Sequence changes in a minibinder against a TerB family protein

The target is a TerB family tellurite resistance protein from Saccharopolyspora.

Target sequence: MSVTDRDTALPGTQQQDFTDALDQVLFHMGSALDEEQTAVVAAHLERGNVLPAAEAMASIGAARRRRMSREDRVLLRLVIETYDGDLTDIDRLDSQAVLDAPTVRIKAPRFLGLA

Starting minibinder sequence: SIVVEEDYENGYFTIEVTLDHFDEEDERLFRRAFRAMLLESELSFEELLGIYLEQVERMWPSLGPEERENAIRVLRLMIEVYEELQ

All structures and binding effects described here are computed predictions, and none has been measured.

The first mutant carries L43Y and ranks about the same as the parent, meaning the best design so far, here the starting sequence. In this binder loop, leucine and tyrosine both rest against target A108 and P109. The larger ring finds no additional partner, and the change is not kept.

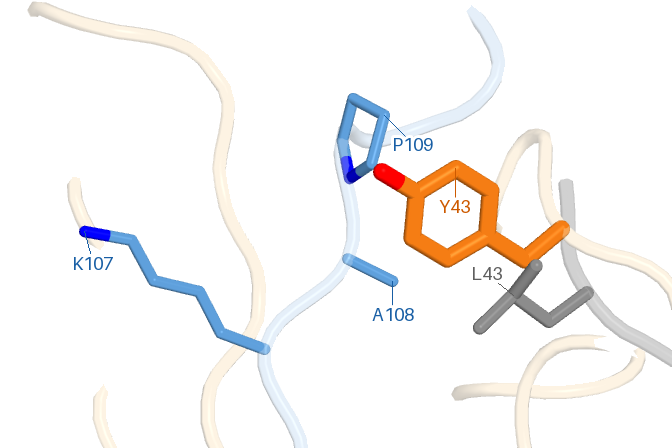
L43Y beside target K107, A108 and P109, with the old side chain in gray, the new one in orange and target residues in blue. Dashes in these pictures mark polar contacts in a single prediction; the discussion ignores those that don't recur across predictions.

With D20N, Y52F and G64F together, the modelled interface improves. Loop residue 20, which only grazes the target as aspartate, settles against target A101 as asparagine. In helix 2, residue 52 loses its hydroxyl but stays against the nonpolar target residues V104 and I106. Loop residue 64 has no stable contact as glycine, whereas phenylalanine lies across target R67, M68 and S69. Binder T18 also gains a hydrogen bond to target T103. The newly covered loop surface is a plausible source of the gain, although this mutant does not separate the changes. All three are carried forward.

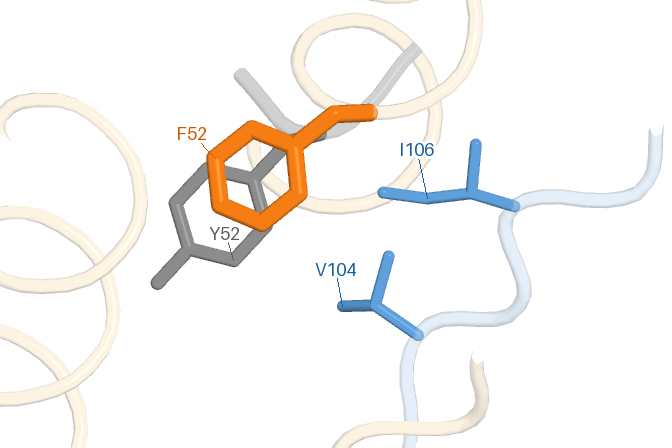
Y52F with target V104 and I106.

Adding E6Q and E16D gives a mutant that ranks better and becomes the parent. In strand 1, residue 6 exchanges a salt bridge with target R110 for a hydrogen bond. In strand 2, the shorter aspartate still touches target T103 and R105 and keeps the salt bridge to the latter. Elsewhere, binder M37 and M78 lose contact with target A108 and I106, respectively. These contacts do not readily explain the improvement.

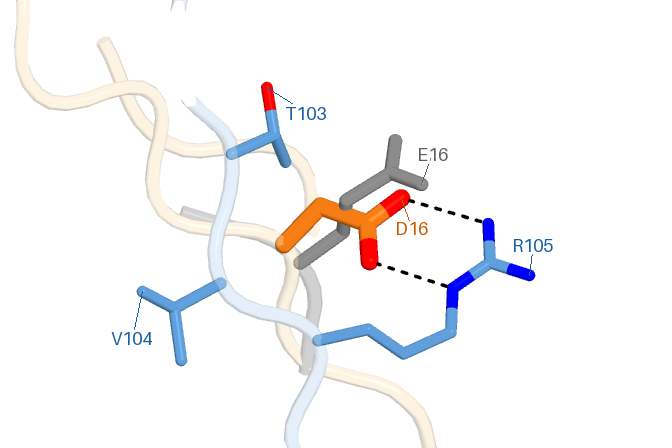
E16D with target T103, V104 and R105.

Q6W leaves the ranking essentially unchanged. Tryptophan leans against target R110 in place of the glutamine hydrogen bond, and binder M37 and M78 recover their lost contacts. One way of meeting the arginine may substitute for the other, and the parent retains Q6.

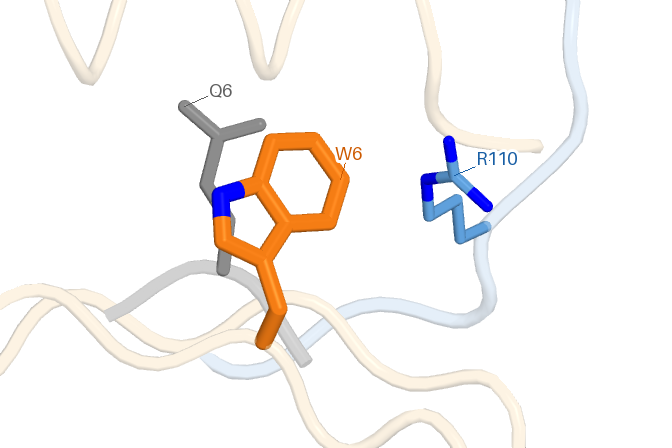
Q6W next to target R110.

The E42I mutant ranks level with the parent and is set aside. Either residue in this binder loop forms a main-chain hydrogen bond with target P109 and touches both P109 and F111, which suggests that these contacts do not need an acidic side chain.

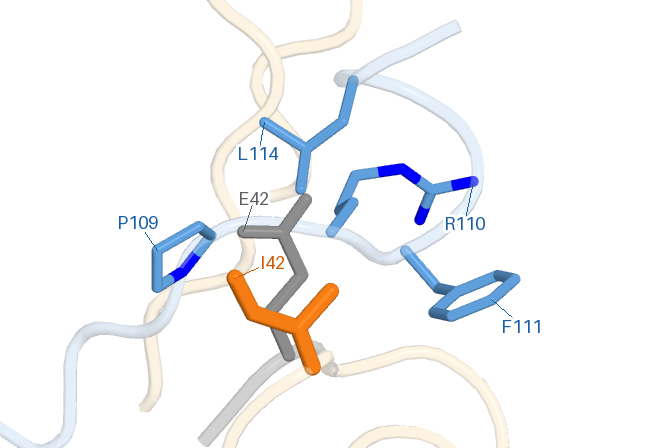
E42I with target P109, R110, F111 and L114.

With E67N, in helix 3, the modelled interface deteriorates sharply. The binder glutamate forms a salt bridge with target R67, which the shorter, neutral asparagine reduces to a hydrogen bond, while contact with target P102 persists. Binder D16 and T18 also lose their packing against target T103 and A101, respectively, although binder E66 gains a hydrogen bond to the backbone of target R70. The charge pair therefore appears important, and E67 stays.

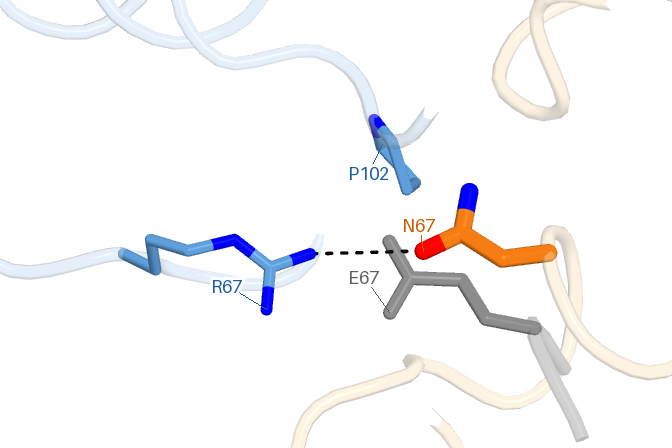
Binder change E67N with target R67 and P102.

A mutant combining G11S, E42M and F64V ranks far worse and is discarded. Binder residues 11, in strand 2, and 42 keep their main-chain hydrogen bonds to target R110 and P109. Valine at 64 still reaches target R67 and S69 but no longer M68, and contacts gained elsewhere do not compensate. Reduced coverage of this target loop may be responsible, but a cost from serine or methionine cannot be excluded.

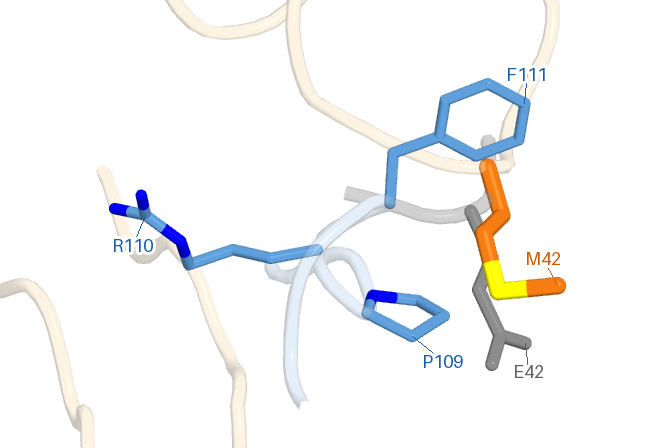
E42M with target P109, R110 and F111.

Q6E, D16E and E42A together make no appreciable difference, so the parent stands. Glutamate at 6 only brushes target R110, while glutamate at 16 preserves the salt bridge to target R105. Even alanine at 42 maintains the backbone bond to target P109 and the contacts with P109 and F111, consistent with this position acting largely through its main chain.

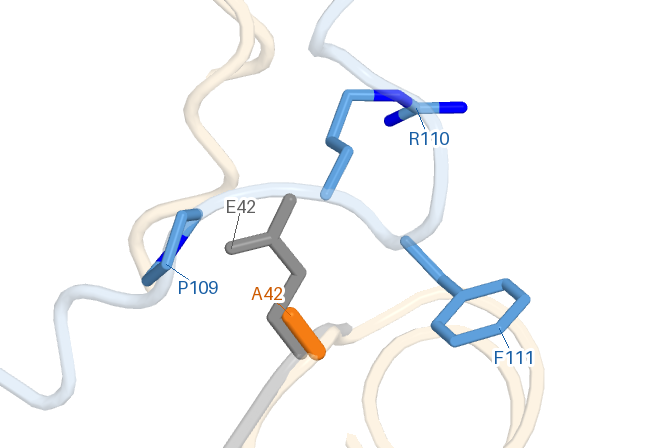
E42A with target P109, R110 and F111.

On introducing T18P, at the end of strand 2, the modelled interface improves, and this mutant becomes the parent. Threonine touches target A101 and hydrogen bonds to T103, whereas proline makes only glancing contact with target A101, P102 and T103. Binder M37 regains target A108 and binder E66 bonds to the backbone of target R70, but binder D16 and F52 lose packing against target R105 and I106, respectively. The contacts alone do not account for the gain. Proline restricts the backbone and may hold the strand end in a suitable shape.

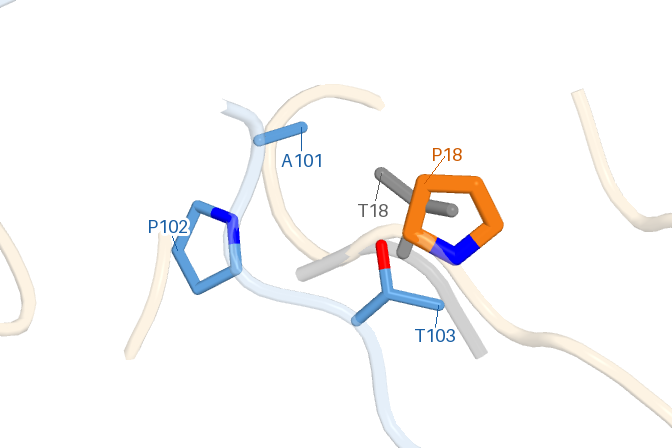
T18P with target A101, P102 and T103.

The charge reversal R58E ranks about the same as the parent and is not adopted. Neither side chain at this helix 2 position makes lasting contact with the target, which probably explains the indifference.

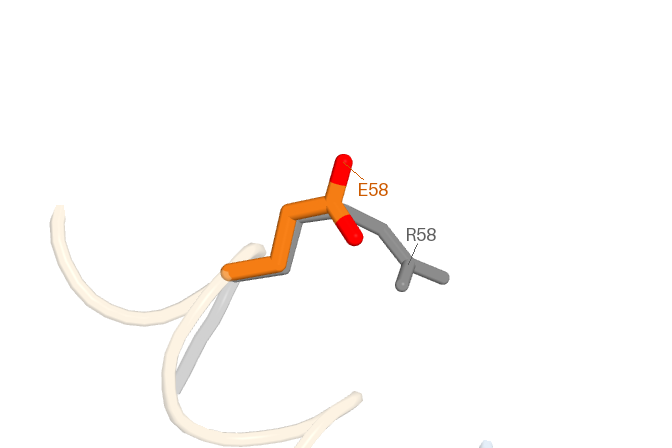
R58E, with no target residue near enough to be drawn.

Pairing G11W with F30I has no clear effect on the ranking. Tryptophan keeps the main-chain bond to target R110 and adds contact with target L112. In helix 1, isoleucine fails to reach target I106 as phenylalanine does, although binder F52 regains that contact. Binder F13 also takes over from Y8 against target R110. Gains and losses may cancel, and neither change is kept.

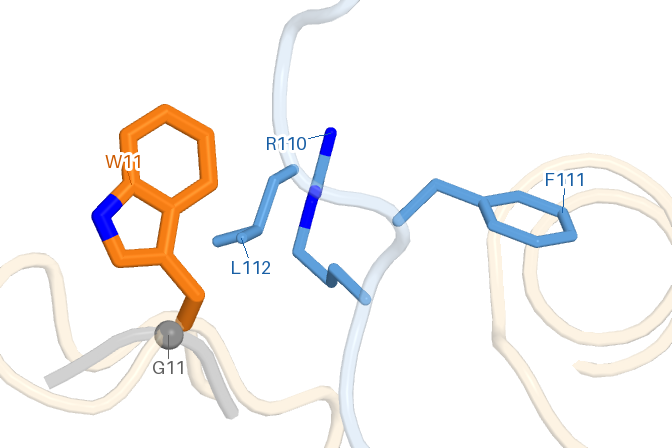
G11W with target R110, F111 and L112.

When L19Y, E42L and Q55V are combined, the modelled interface deteriorates markedly, and the parent is retained. Tyrosine at loop position 19 preserves the backbone bond to target P102 and the contact with V104. Leucine at 42 loses touch with target R110. In helix 2, valine at 55 still meets target V104 but loses R105, lacking the amide with which glutamine bonds to that residue's backbone. Binder M59 also shifts from target V104 to P102. The missing hydrogen bond and crowding by the larger residue 19 are both possible causes.

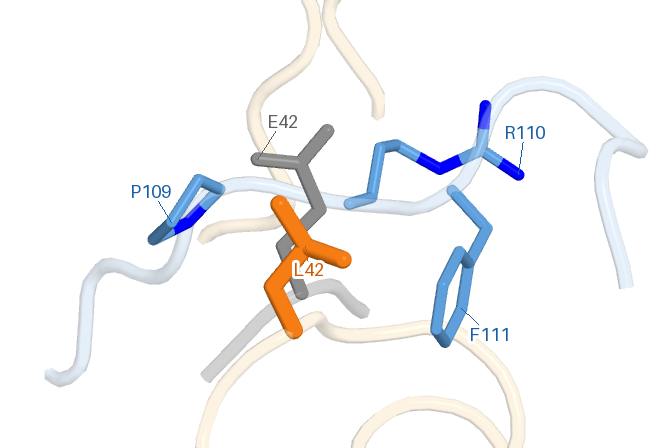
E42L with target P109, R110 and F111.

Restoring both starting glutamates through Q6E and D16E yields a ranking comparable to the parent's. Binder E6 forms a salt bridge with target R110, and E16 lies against target R105 while keeping its charge pair. Binder T14 moves from target R105 to K107. The earlier advantage of Q6 and D16 is thus not evident in this background, though both remain in the parent.

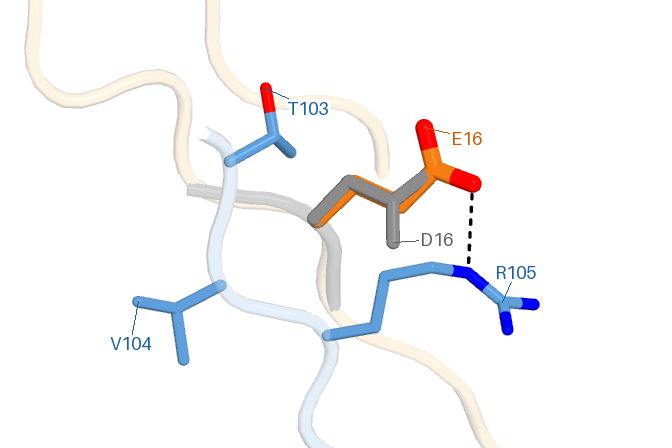
D16E with target T103, V104 and R105.

The mutant with L19W and Q55M ranks far worse and is dropped. Tryptophan retains the contacts of leucine and adds packing against target P102. Methionine touches target V104 and R105, as glutamine does, but loses the hydrogen bond to the R105 backbone. Both mutants that put an aromatic ring at 19 and remove the amide at 55 fare poorly, and neither reveals which change matters more.

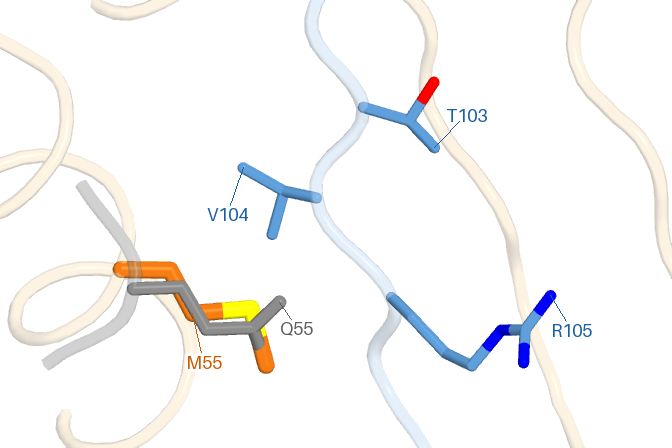
Q55M with target T103, V104 and R105.

With Q6R, the ranking holds steady and the parent is unchanged. A hydrogen bond to target R110 gives way to a positive charge near that arginine, which would ordinarily be unfavorable. Since glutamate, tryptophan and arginine are all tolerated here, binder position 6 probably contributes little.

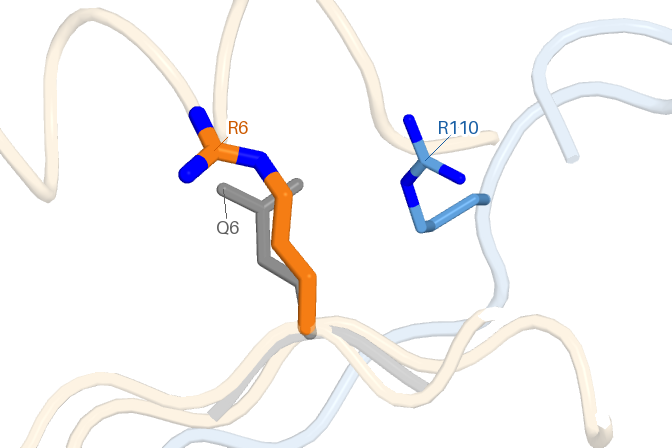
Q6R next to target R110.

T14V, D16E and F64T together cause a large deterioration of the modelled interface, and none is carried forward. In strand 2, valine at 14 touches target K107 as well as R105, and glutamate at 16 keeps its salt bridge to R105. Threonine at 64, however, only skims target R67 and S69 and loses M68. Because D16E is tolerated in other mutants, loss of the phenyl ring is the likelier cause, although T14V is not tested alone.

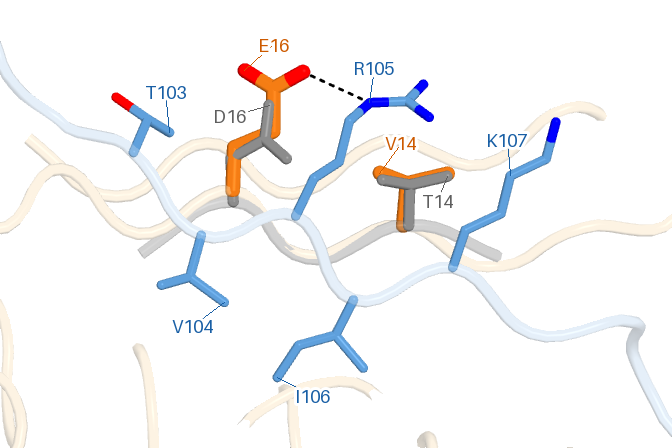
D16E and T14V with target T103, V104, R105, I106 and K107.

A mutant bearing F13V, I15V and F64Q ranks much worse than the parent and is not kept. Both valines in strand 2 maintain the main-chain pairing, with target A108 and I106 respectively. Glutamine at 64 contacts only target S69, giving up R67 and M68. This again points to position 64, though the smaller strand residues could also weaken the binder's own packing.

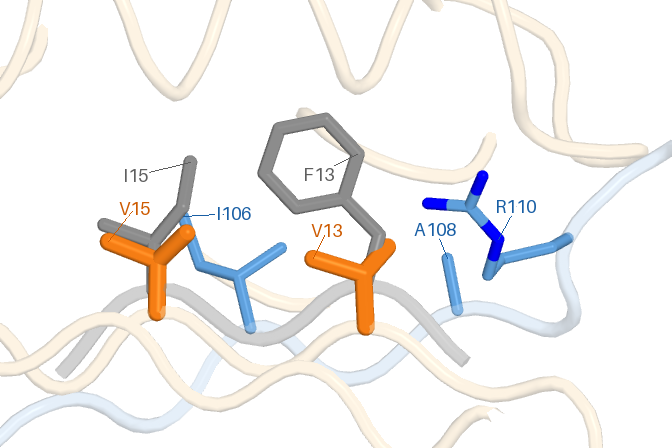
F13V and I15V with target I106, A108 and R110.

With E42A and F64S, the modelled interface deteriorates substantially, and the parent stays. Alanine keeps the backbone bond to target P109 but loses contact with R110, while serine has no persistent contact with the target at all. As E42A is tolerated in an earlier combination, the decline most plausibly comes from uncovering target R67, M68 and S69.

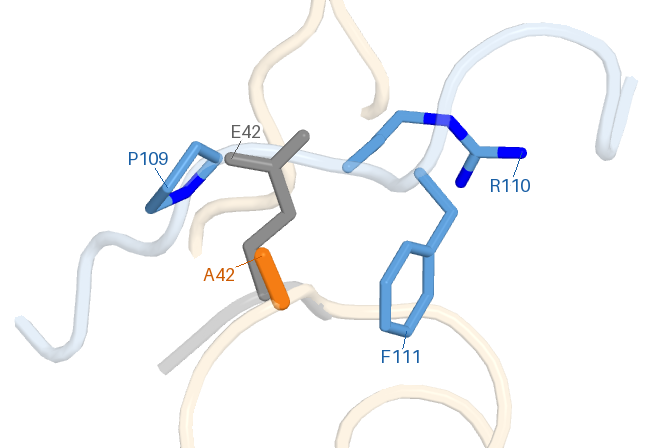
E42A with target P109, R110 and F111.

The best design overall is the parent established by T18P, which carries E6Q, E16D, T18P, D20N, Y52F and G64F. It ranks far better than the starting design, and its interface is predicted with confidence.

Final sequence: SIVVEQDYENGYFTIDVPLNHFDEEDERLFRRAFRAMLLESELSFEELLGIFLEQVERMWPSLFPEERENAIRVLRLMIEVYEELQ

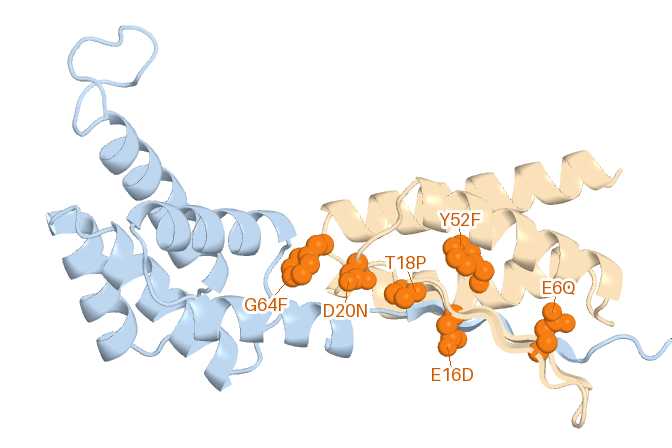
The final complex, with the target in pale blue, the binder in pale orange and side chains that differ from the start as orange spheres.

The predictions favor a binder that pairs its backbone with the extended target segment from P102 to F111, through binder positions 11, 13, 15, 17, 19, 40 and 42. Nonpolar binder side chains, including L19, F30, M37, L43, F52 and M59, cover target V104, I106, A108 and P109, while acidic residues at 16 and 40 meet target R105 and R110. Proline is preferred to threonine at binder position 18. At the target loop from R67 to S69, the models favor glutamate at binder position 67 for its salt bridge and phenylalanine at 64 for its broad contact.

The predictions argue against replacing that glutamate with asparagine, and against small or polar residues at 64, since every mutant that gives up F64 ranks far worse, albeit always alongside other changes. They also disfavor combining an aromatic residue at 19 with loss of the hydrogen-bonding glutamine at 55. Binder positions 6, 42, 43 and 58 appear more permissive, with single changes there leaving the ranking about the same.